# Mutations in a minibinder against a PepSY-like protein

The surface covered by the binder comprised a short helix of the target, the loops flanking it, and part of a largely hydrophobic N-terminal stretch. The target was a PepSY-like domain-containing protein from *Flavisolibacter*, possibly only one domain of it, and the binder was a 64-residue miniprotein. All structures and effects on binding were computed with a model rather than measured.

Target sequence: MKLKFLSLVAATGIFFVSCSTTYQSTSDNAAYNVTIPTNIRSHFAIAYPDATAVVWNAYDVNSVPIDWGLTGWNTLGSDAYTVSFNMGSDQYYAWYDANGNLIGTTTVVSDYTKMPYTISTLLREKYNGYTIDRIDKEIAGSKTNYEINLSQGDTKVKLLVDSNGNVLKEKTK

Starting binder sequence: MSKEERKEIFQALLQALFFYYQQGLSEEEIRKYFEKALKKLKEEGLMDNDDFDFDYIMKIVKKQ

Backbone model:
Amino acid sequence: MKLKFLSLVAATGIFFVSCSTTYQSTSDNAAYNVTIPTNIRSHFAIAYPDATAVVWNAYDVNSVPIDWGLTGWNTLGSDAYTVSFNMGSDQYYAWYDANGNLIGTTTVVSDYTKMPYTISTLLREKYNGYTIDRIDKEIAGSKTNYEINLSQGDTKVKLLVDSNGNVLKEKTK
Amino acid sequence: MSKEERKEIFQALLQALFFYYQQGLSEEEIRKYFEKALKKLKEEGLMDNDDFDFDYIMKIVKKQ
Repeated sequence: MKLKFLSLVAATGIFFVSCSTTYQSTSDNAAYNVTIPTNIRSHFAIAYPDATAVVWNAYDVNSVPIDWGLTGWNTLGSDAYTVSFNMGSDQYYAWYDANGNLIGTTTVVSDYTKMPYTISTLLREKYNGYTIDRIDKEIAGSKTNYEINLSQGDTKVKLLVDSNGNVLKEKTK
Repeated sequence: MSKEERKEIFQALLQALFFYYQQGLSEEEIRKYFEKALKKLKEEGLMDNDDFDFDYIMKIVKKQ
């Protein structure tokens, strides 16, 4: 079998805390609401060795916290897997297809000062007067996008924005 | 651990270290992640012993 380095698809920006000295590791038992293939468990353990509060579920389209259709991610069936976990105090979700491929990872942006300045500039300049209801960071491979839910009165706007502040998709209701 | 399981873990480690190397992390920082990953694999019962060699894998990573 040939090694396929160039096809690496990893949502690994979460490892950015590597500069701090880690003396104590927190041990936490995963919860399994579905049997998870050993290779997927191994890939997850390697990708997120510091994950806590780990819960595995079969994929359920009705339990997804983001707008899957907006993401541009591959459609999943009931044979896919969802894992929820914490990295420090931040809650994450990741999805693995039936073959064990990591499709994408999400987390809620709770501190808006931690998102790219370009997104703050976009919101101030083009969506002034809107309330930010929720921002989800969406990571797939090397791409990071932000799903932004805005409201003004009865109007709701949902944006997909890249890390440069480009609006990739917009839905208004 | 079966030969197939060991091969899967090796490939996953290689992919992870390659990614961090491309992100510009130092070898010292990457080694710390490697050690964390191995510890987690053992804690999960996914790895029987600690026979993956960081220097060997990084040699492969650097040949890209």

The binder initially engaged the target through its first two helices and the loop following them. At each step, a mutation was made in the working design, the best obtained so far, and judged against it.

## Step 1: Phe19Ile

The Phe19Ile variant of the binder was predicted to keep its affinity, and was not adopted. In helix 1, phenylalanine had only grazed target Ala10. In a shifted pose, isoleucine grazed target Leu8 and Thr12, so one marginal hydrophobic contact replaced another.

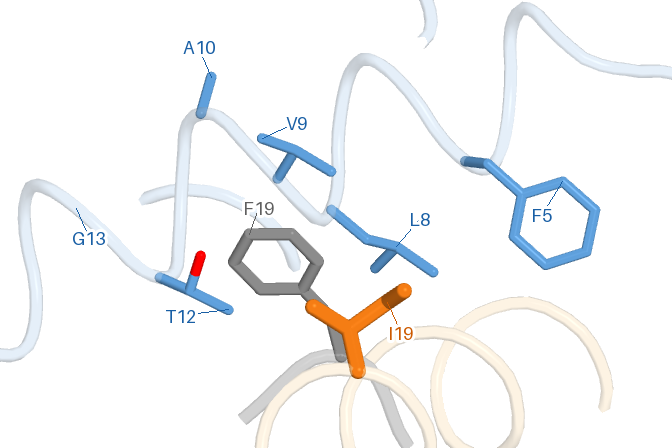
Phe19Ile near target Leu8, Ala10 and Thr12, with the old side chain in gray, the new one in orange and target residues in blue. Dashes in these pictures mark polar contacts in a single prediction; some don't hold up in repeat predictions, and the text doesn't count them.

## Step 2: Glu29Leu

For Glu29Leu, the model expected binding to hold, and the working design stood. The helix 2 glutamate had no persistent partner on the target. Leucine brushed target Phe16 as the pose moved, probably burying too little surface to matter.

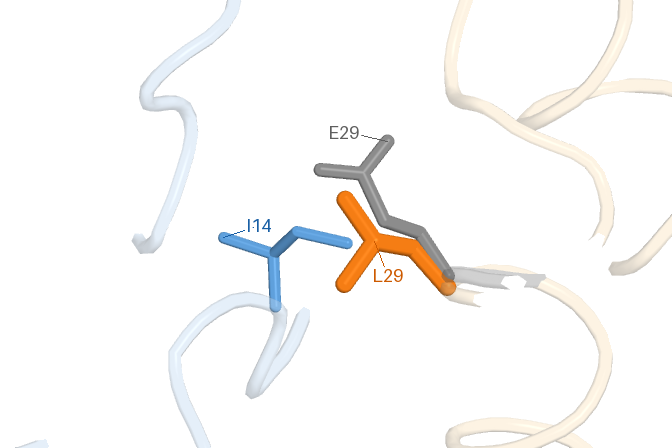
Glu29Leu near target Ile14, with the old binder superimposed on the new pose.

## Step 3: Lys36Arg

Following Lys36Arg, the modelled complex was more stable, and this variant became the working design. Both side chains reached from helix 2 to pack against target Pro49 and Asp50 and form a salt bridge with the latter. The pose shifted, but these unchanged partners did not explain the gain. Arginine's flat guanidinium group may simply pair better with the carboxylate.

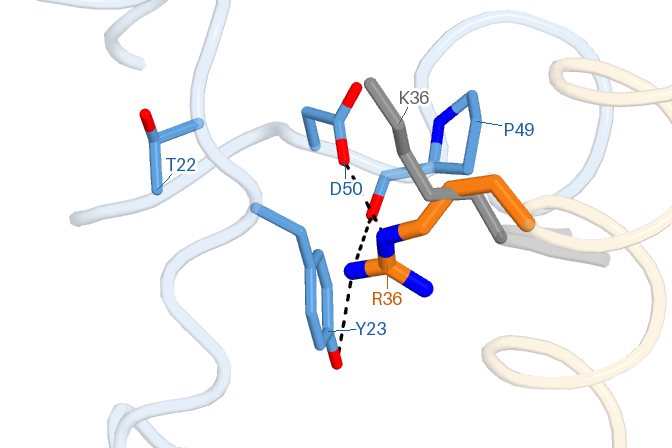
Lys36Arg with target Tyr23, Pro49 and Asp50.

## Step 4: Glu29Arg

The Glu29Arg variant had about the same predicted affinity and was set aside. Arginine made slight contact with target Ser18, where glutamate had made no lasting contact. With acidic, hydrophobic and basic side chains all tolerated, the position appeared peripheral.

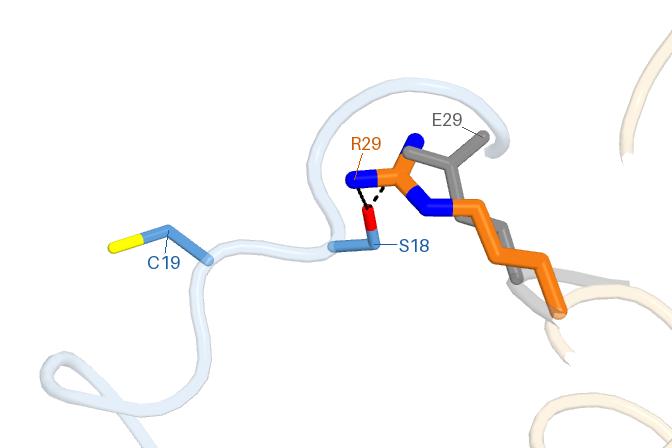
Glu29Arg near target Ser18 and Cys19.

## Step 5: Phe18Tyr

For Phe18Tyr, the model expected little change in binding, so phenylalanine was retained. Its ring, on helix 1, had rested against target Phe5, whereas tyrosine only skimmed target Leu3 in an altered pose. Binder Leu14 also left target Phe5, suggesting that packing there was dispensable.

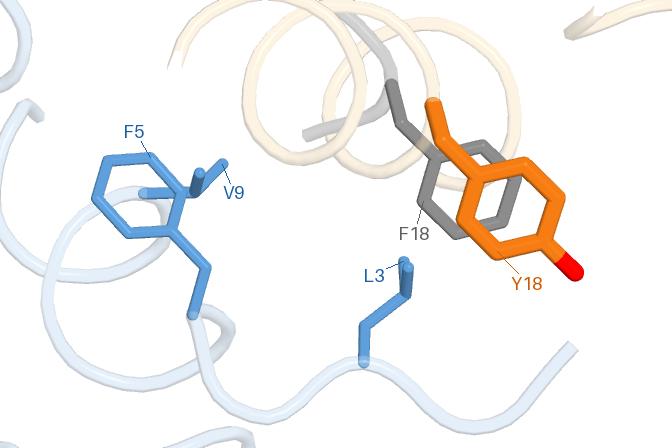
Phe18Tyr with target Leu3, Phe5 and Val9.

## Step 6: Leu46Gln

Following Leu46Gln, the complex was predicted to be far less stable, and the mutation was rejected. In the loop after helix 2, leucine had packed against target Arg41. Glutamine kept that contact and hydrogen-bonded to the side chain and backbone of target Ser42. However, the pose moved, binder Glu44 lost its salt bridge to target Arg41, and helix 1 lost packing on target Phe5 and Leu8. The new hydrogen bonds probably could not repay these losses and the cost of taking an amide out of water.

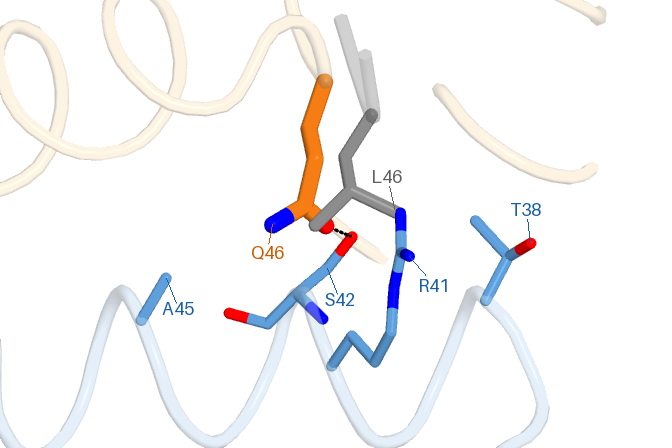
Leu46Gln with target Thr38, Arg41, Ser42 and Ala45.

## Step 7: Glu43Lys

The Glu43Lys variant retained its modelled affinity and was not carried forward. Glutamate, in helix 2, had lacked a stable partner, while lysine formed a salt bridge with target Asp28. The accompanying shift cost helix 1 its packing on target Phe5 and Leu8, which may have offset any benefit.

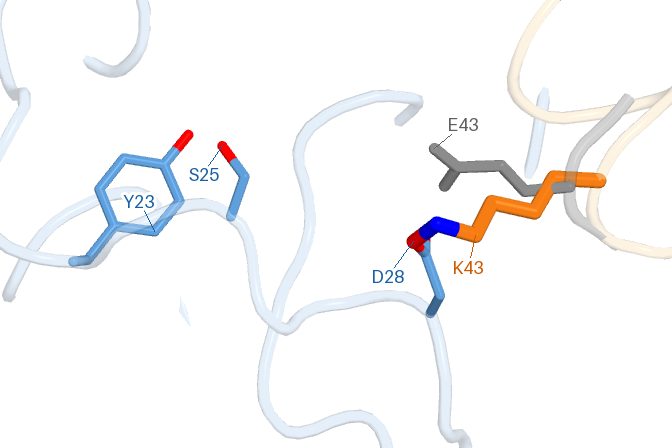
Glu43Lys with target Tyr23, Ser25 and Asp28.

## Step 8: Ala12His

For Ala12His, binding was expected to stay level, and alanine remained. Histidine turned the light contact of this helix 1 position with target His43 and Ile46 into fuller packing. Among other changes in the shifted pose, binder Glu8 lost its hydrogen bond to target His43, so the added bulk seemed to trade one interaction for another.

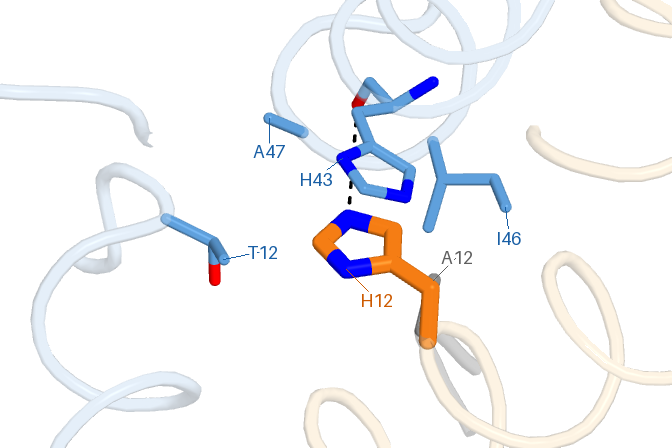
Ala12His with target Thr12, His43 and Ile46.

## Step 9: Leu46Val

Following Leu46Val, the computed complex was less stable, and leucine was kept. Valine touched target Thr38 and Ser42 as well as Arg41. The binder repositioned, gaining hydrogen bonds from helix 2 but losing helix 1 packing on target Phe5, Leu8 and Asn39. Hydrophobicity alone was apparently insufficient, perhaps because the shorter, β-branched side chain seated the loop differently.

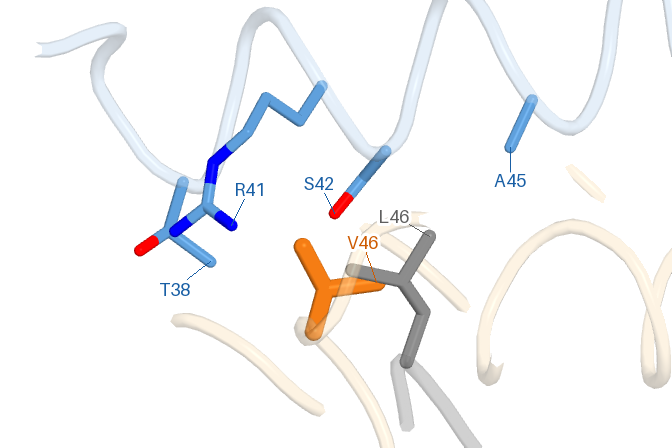
Leu46Val with target Thr38, Arg41, Ser42 and Ala45.

## Step 10: Phe19Tyr

The Phe19Tyr variant was predicted to bind about as well, leaving the working design unchanged. Phenylalanine had by now settled against target Thr12, and tyrosine lay instead against target Val9, Ala10 and Gly13 in a different pose. As with isoleucine, this stretch seemed to accept a new side chain without preferring it.

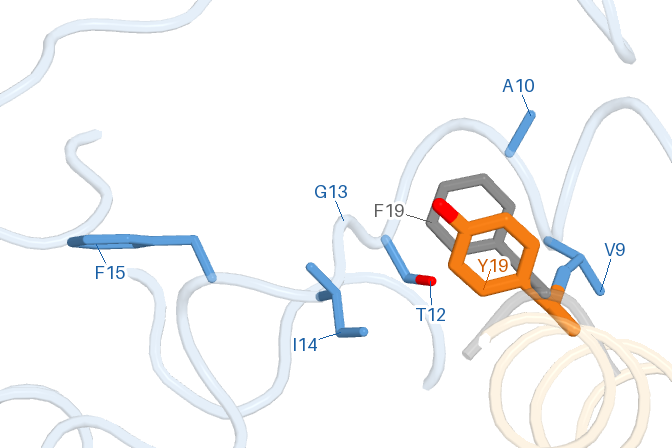
Phe19Tyr with target Val9, Ala10, Thr12 and Gly13.

## Step 11: Leu46Asn

For Leu46Asn, the model expected binding to fall sharply, and the variant was discarded. Asparagine exchanged leucine's packing on target Arg41 for contact with target Thr38 and Ser42, hydrogen-bonding to Arg41 and Ser42. Binder Glu44 lost its backbone hydrogen bond to target Arg41, and helix 1 lost some packing. Although close to leucine in size, the amide seemed a poor substitute for a nonpolar surface.

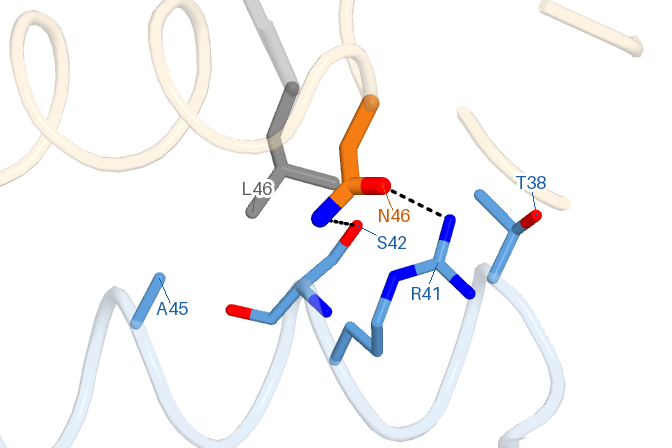
Leu46Asn with target Thr38, Arg41, Ser42 and Ala45.

## Step 12: Lys40Trp

Following Lys40Trp, the complex was predicted to be much less stable, and lysine stayed. This helix 2 side chain had lain against target Ala45 and Pro49. A rigid indole may not fit where a slender, flexible chain did, but the model could not place the variant reliably, so the cause remained uncertain.

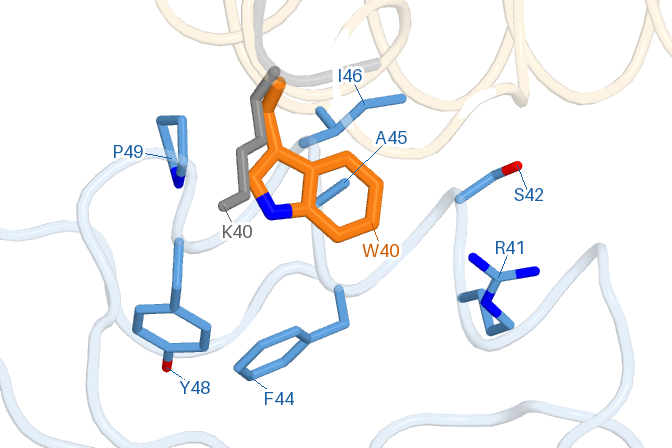
Lys40Trp near target Ala45, Ile46 and Pro49, with the variant superimposed on the earlier design's pose.

## Step 13: Ala16Ile

The Ala16Ile variant showed no clear change in predicted affinity and was not retained. Alanine, in helix 1, had grazed target Thr12 and Ile46, and isoleucine packed properly against the latter. As the pose shifted, binder Tyr33 gained a hydrogen bond to the backbone of target Ala47 and contacts along the target's N-terminal stretch were exchanged, apparently without net benefit.

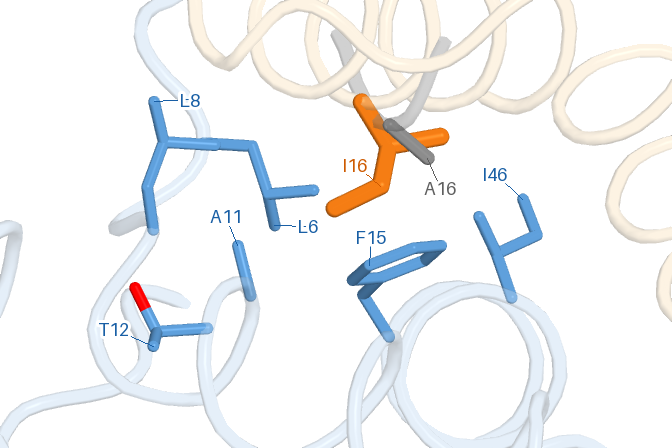
Ala16Ile with target Leu8, Thr12, Phe15 and Ile46.

## Step 14: Ile9Met

For Ile9Met, the model expected binding to hold, so isoleucine was kept. Both side chains, projecting from helix 1, made only glancing contact with target Ser42 and Ile46. The pose and several other contacts changed, but the more flexible methionine found no closer fit.

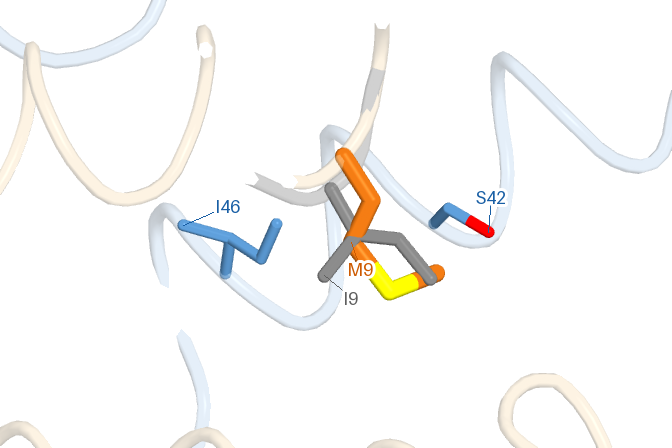
Ile9Met with target Ser42 and Ile46.

## Step 15: Leu46Tyr

Following Leu46Tyr, predicted stability dropped steeply, and the mutation was rejected. Tyrosine spread over target Thr38, Arg41 and Ser42 and hydrogen-bonded to Arg41. In the displaced pose, binder Glu8 lost its packing on target Asn39 and its hydrogen bond to His43, while binder Glu44 lost its backbone bond to target Arg41. Together, the substitutions suggested that this site required both the shape and the nonpolar character of leucine.

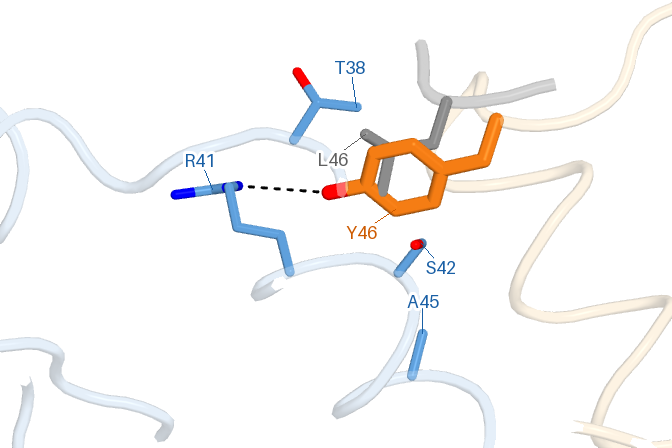
Leu46Tyr with target Thr38, Arg41, Ser42 and Ala45.

## Step 16: Glu8Asp

The Glu8Asp variant gained predicted affinity and became the working design, carrying Arg36 with it. Aspartate, in helix 1, preserved glutamate's packing and hydrogen bond with target His43 but no longer lay against target Asn39. The pose shifted, and binder Leu14 left target Phe5. The contacts offered no clear explanation, although a shorter side chain may give up less freedom in forming the same hydrogen bond.

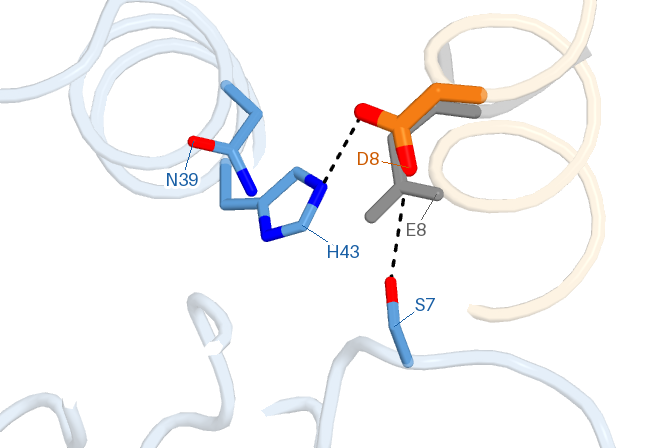
Glu8Asp with target Ser7, Asn39 and His43.

## Step 17: Phe18Tyr

For Phe18Tyr, now in the Asp8 background, the model again expected similar binding, and phenylalanine remained. It had been packing against target Leu3, whereas tyrosine had no consistent partner, implying that this contact contributed little.

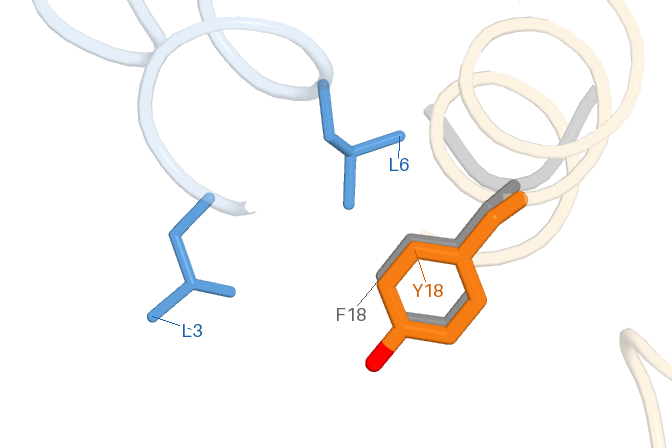
Phe18Tyr near target Leu3 and Leu6.

## Step 18: Tyr33Phe

Following Tyr33Phe, the modelled complex was less stable, so tyrosine was retained. This helix 2 residue had packed on target Pro49 and hydrogen-bonded to the backbone of target Ile46. Phenylalanine packed against both but lacked the hydroxyl needed for that bond. Binder Gln15 also left target Leu8, but that loss had been tolerated before, making the missing hydrogen bond the likelier cause.

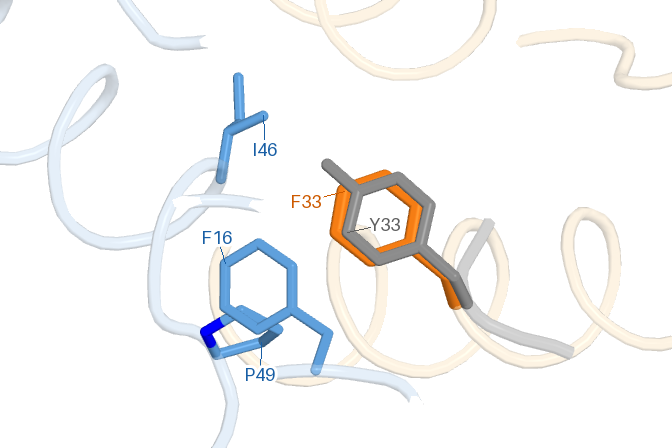
Tyr33Phe with target Phe16, Ile46 and Pro49.

## Step 19: Leu25Ile

The Leu25Ile variant was predicted to keep its affinity and was not adopted. In the loop between helices 1 and 2, leucine had skimmed target Val17. Isoleucine packed on target Phe15, as did binder Tyr20, but this extra hydrophobic contact brought no evident advantage.

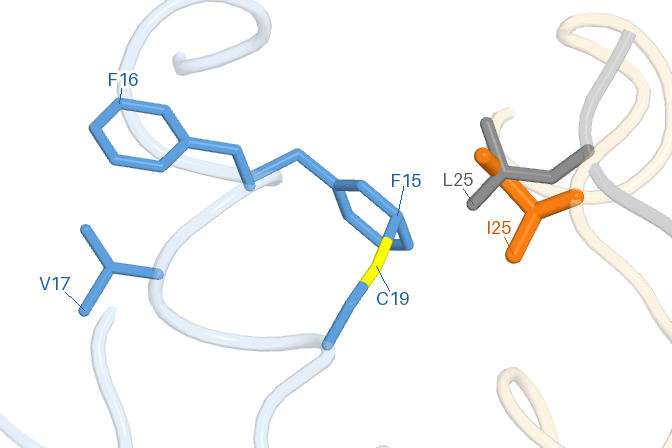
Leu25Ile with target Phe15, Phe16 and Val17.

## The final design and the target's preferences

The best design combined Lys36Arg and Glu8Asp. Its interface was modelled with confidence, and it was predicted to bind far better than the starting design.

Final binder sequence: MSKEERKDIFQALLQALFFYYQQGLSEEEIRKYFERALKKLKEEGLMDNDDFDFDYIMKIVKKQ

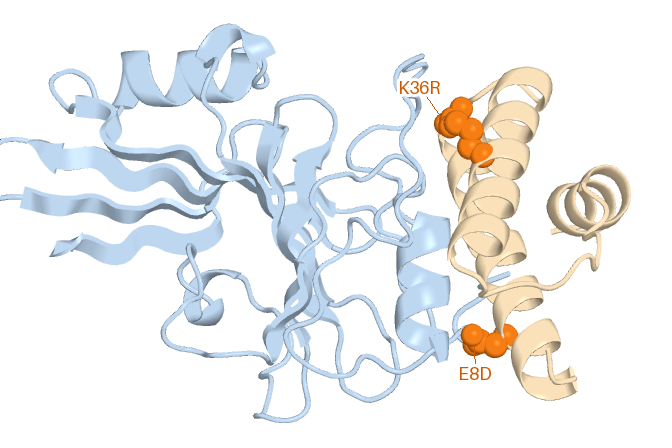
The final complex, with the target in pale blue, the binder in pale orange and the side chains that differ from the start as orange spheres.

The predictions favored a close fit along the target from Arg41 to Asp50. On the binder, they favored aspartate over glutamate at position 8, facing target His43, and arginine over lysine at position 36, facing target Asp50. They also favored the hydroxyl of binder Tyr33 for the backbone of target Ile46, slender Lys40 over tryptophan beside target Ala45 and Pro49, and Leu46 against target Arg41. Binder Leu13, Leu41 and Glu44 also engaged this surface but were never mutated.

Binder positions 9, 12, 16, 18, 19, 25, 29 and 43 tolerated the substitutions tried, and added packing on the target's N-terminal stretch brought no predicted gain. The changes to avoid, according to the model, were removal of the hydroxyl at binder position 33, a bulky ring at position 40, and polar, β-branched or aromatic replacements for Leu46, even when these made new contacts of their own.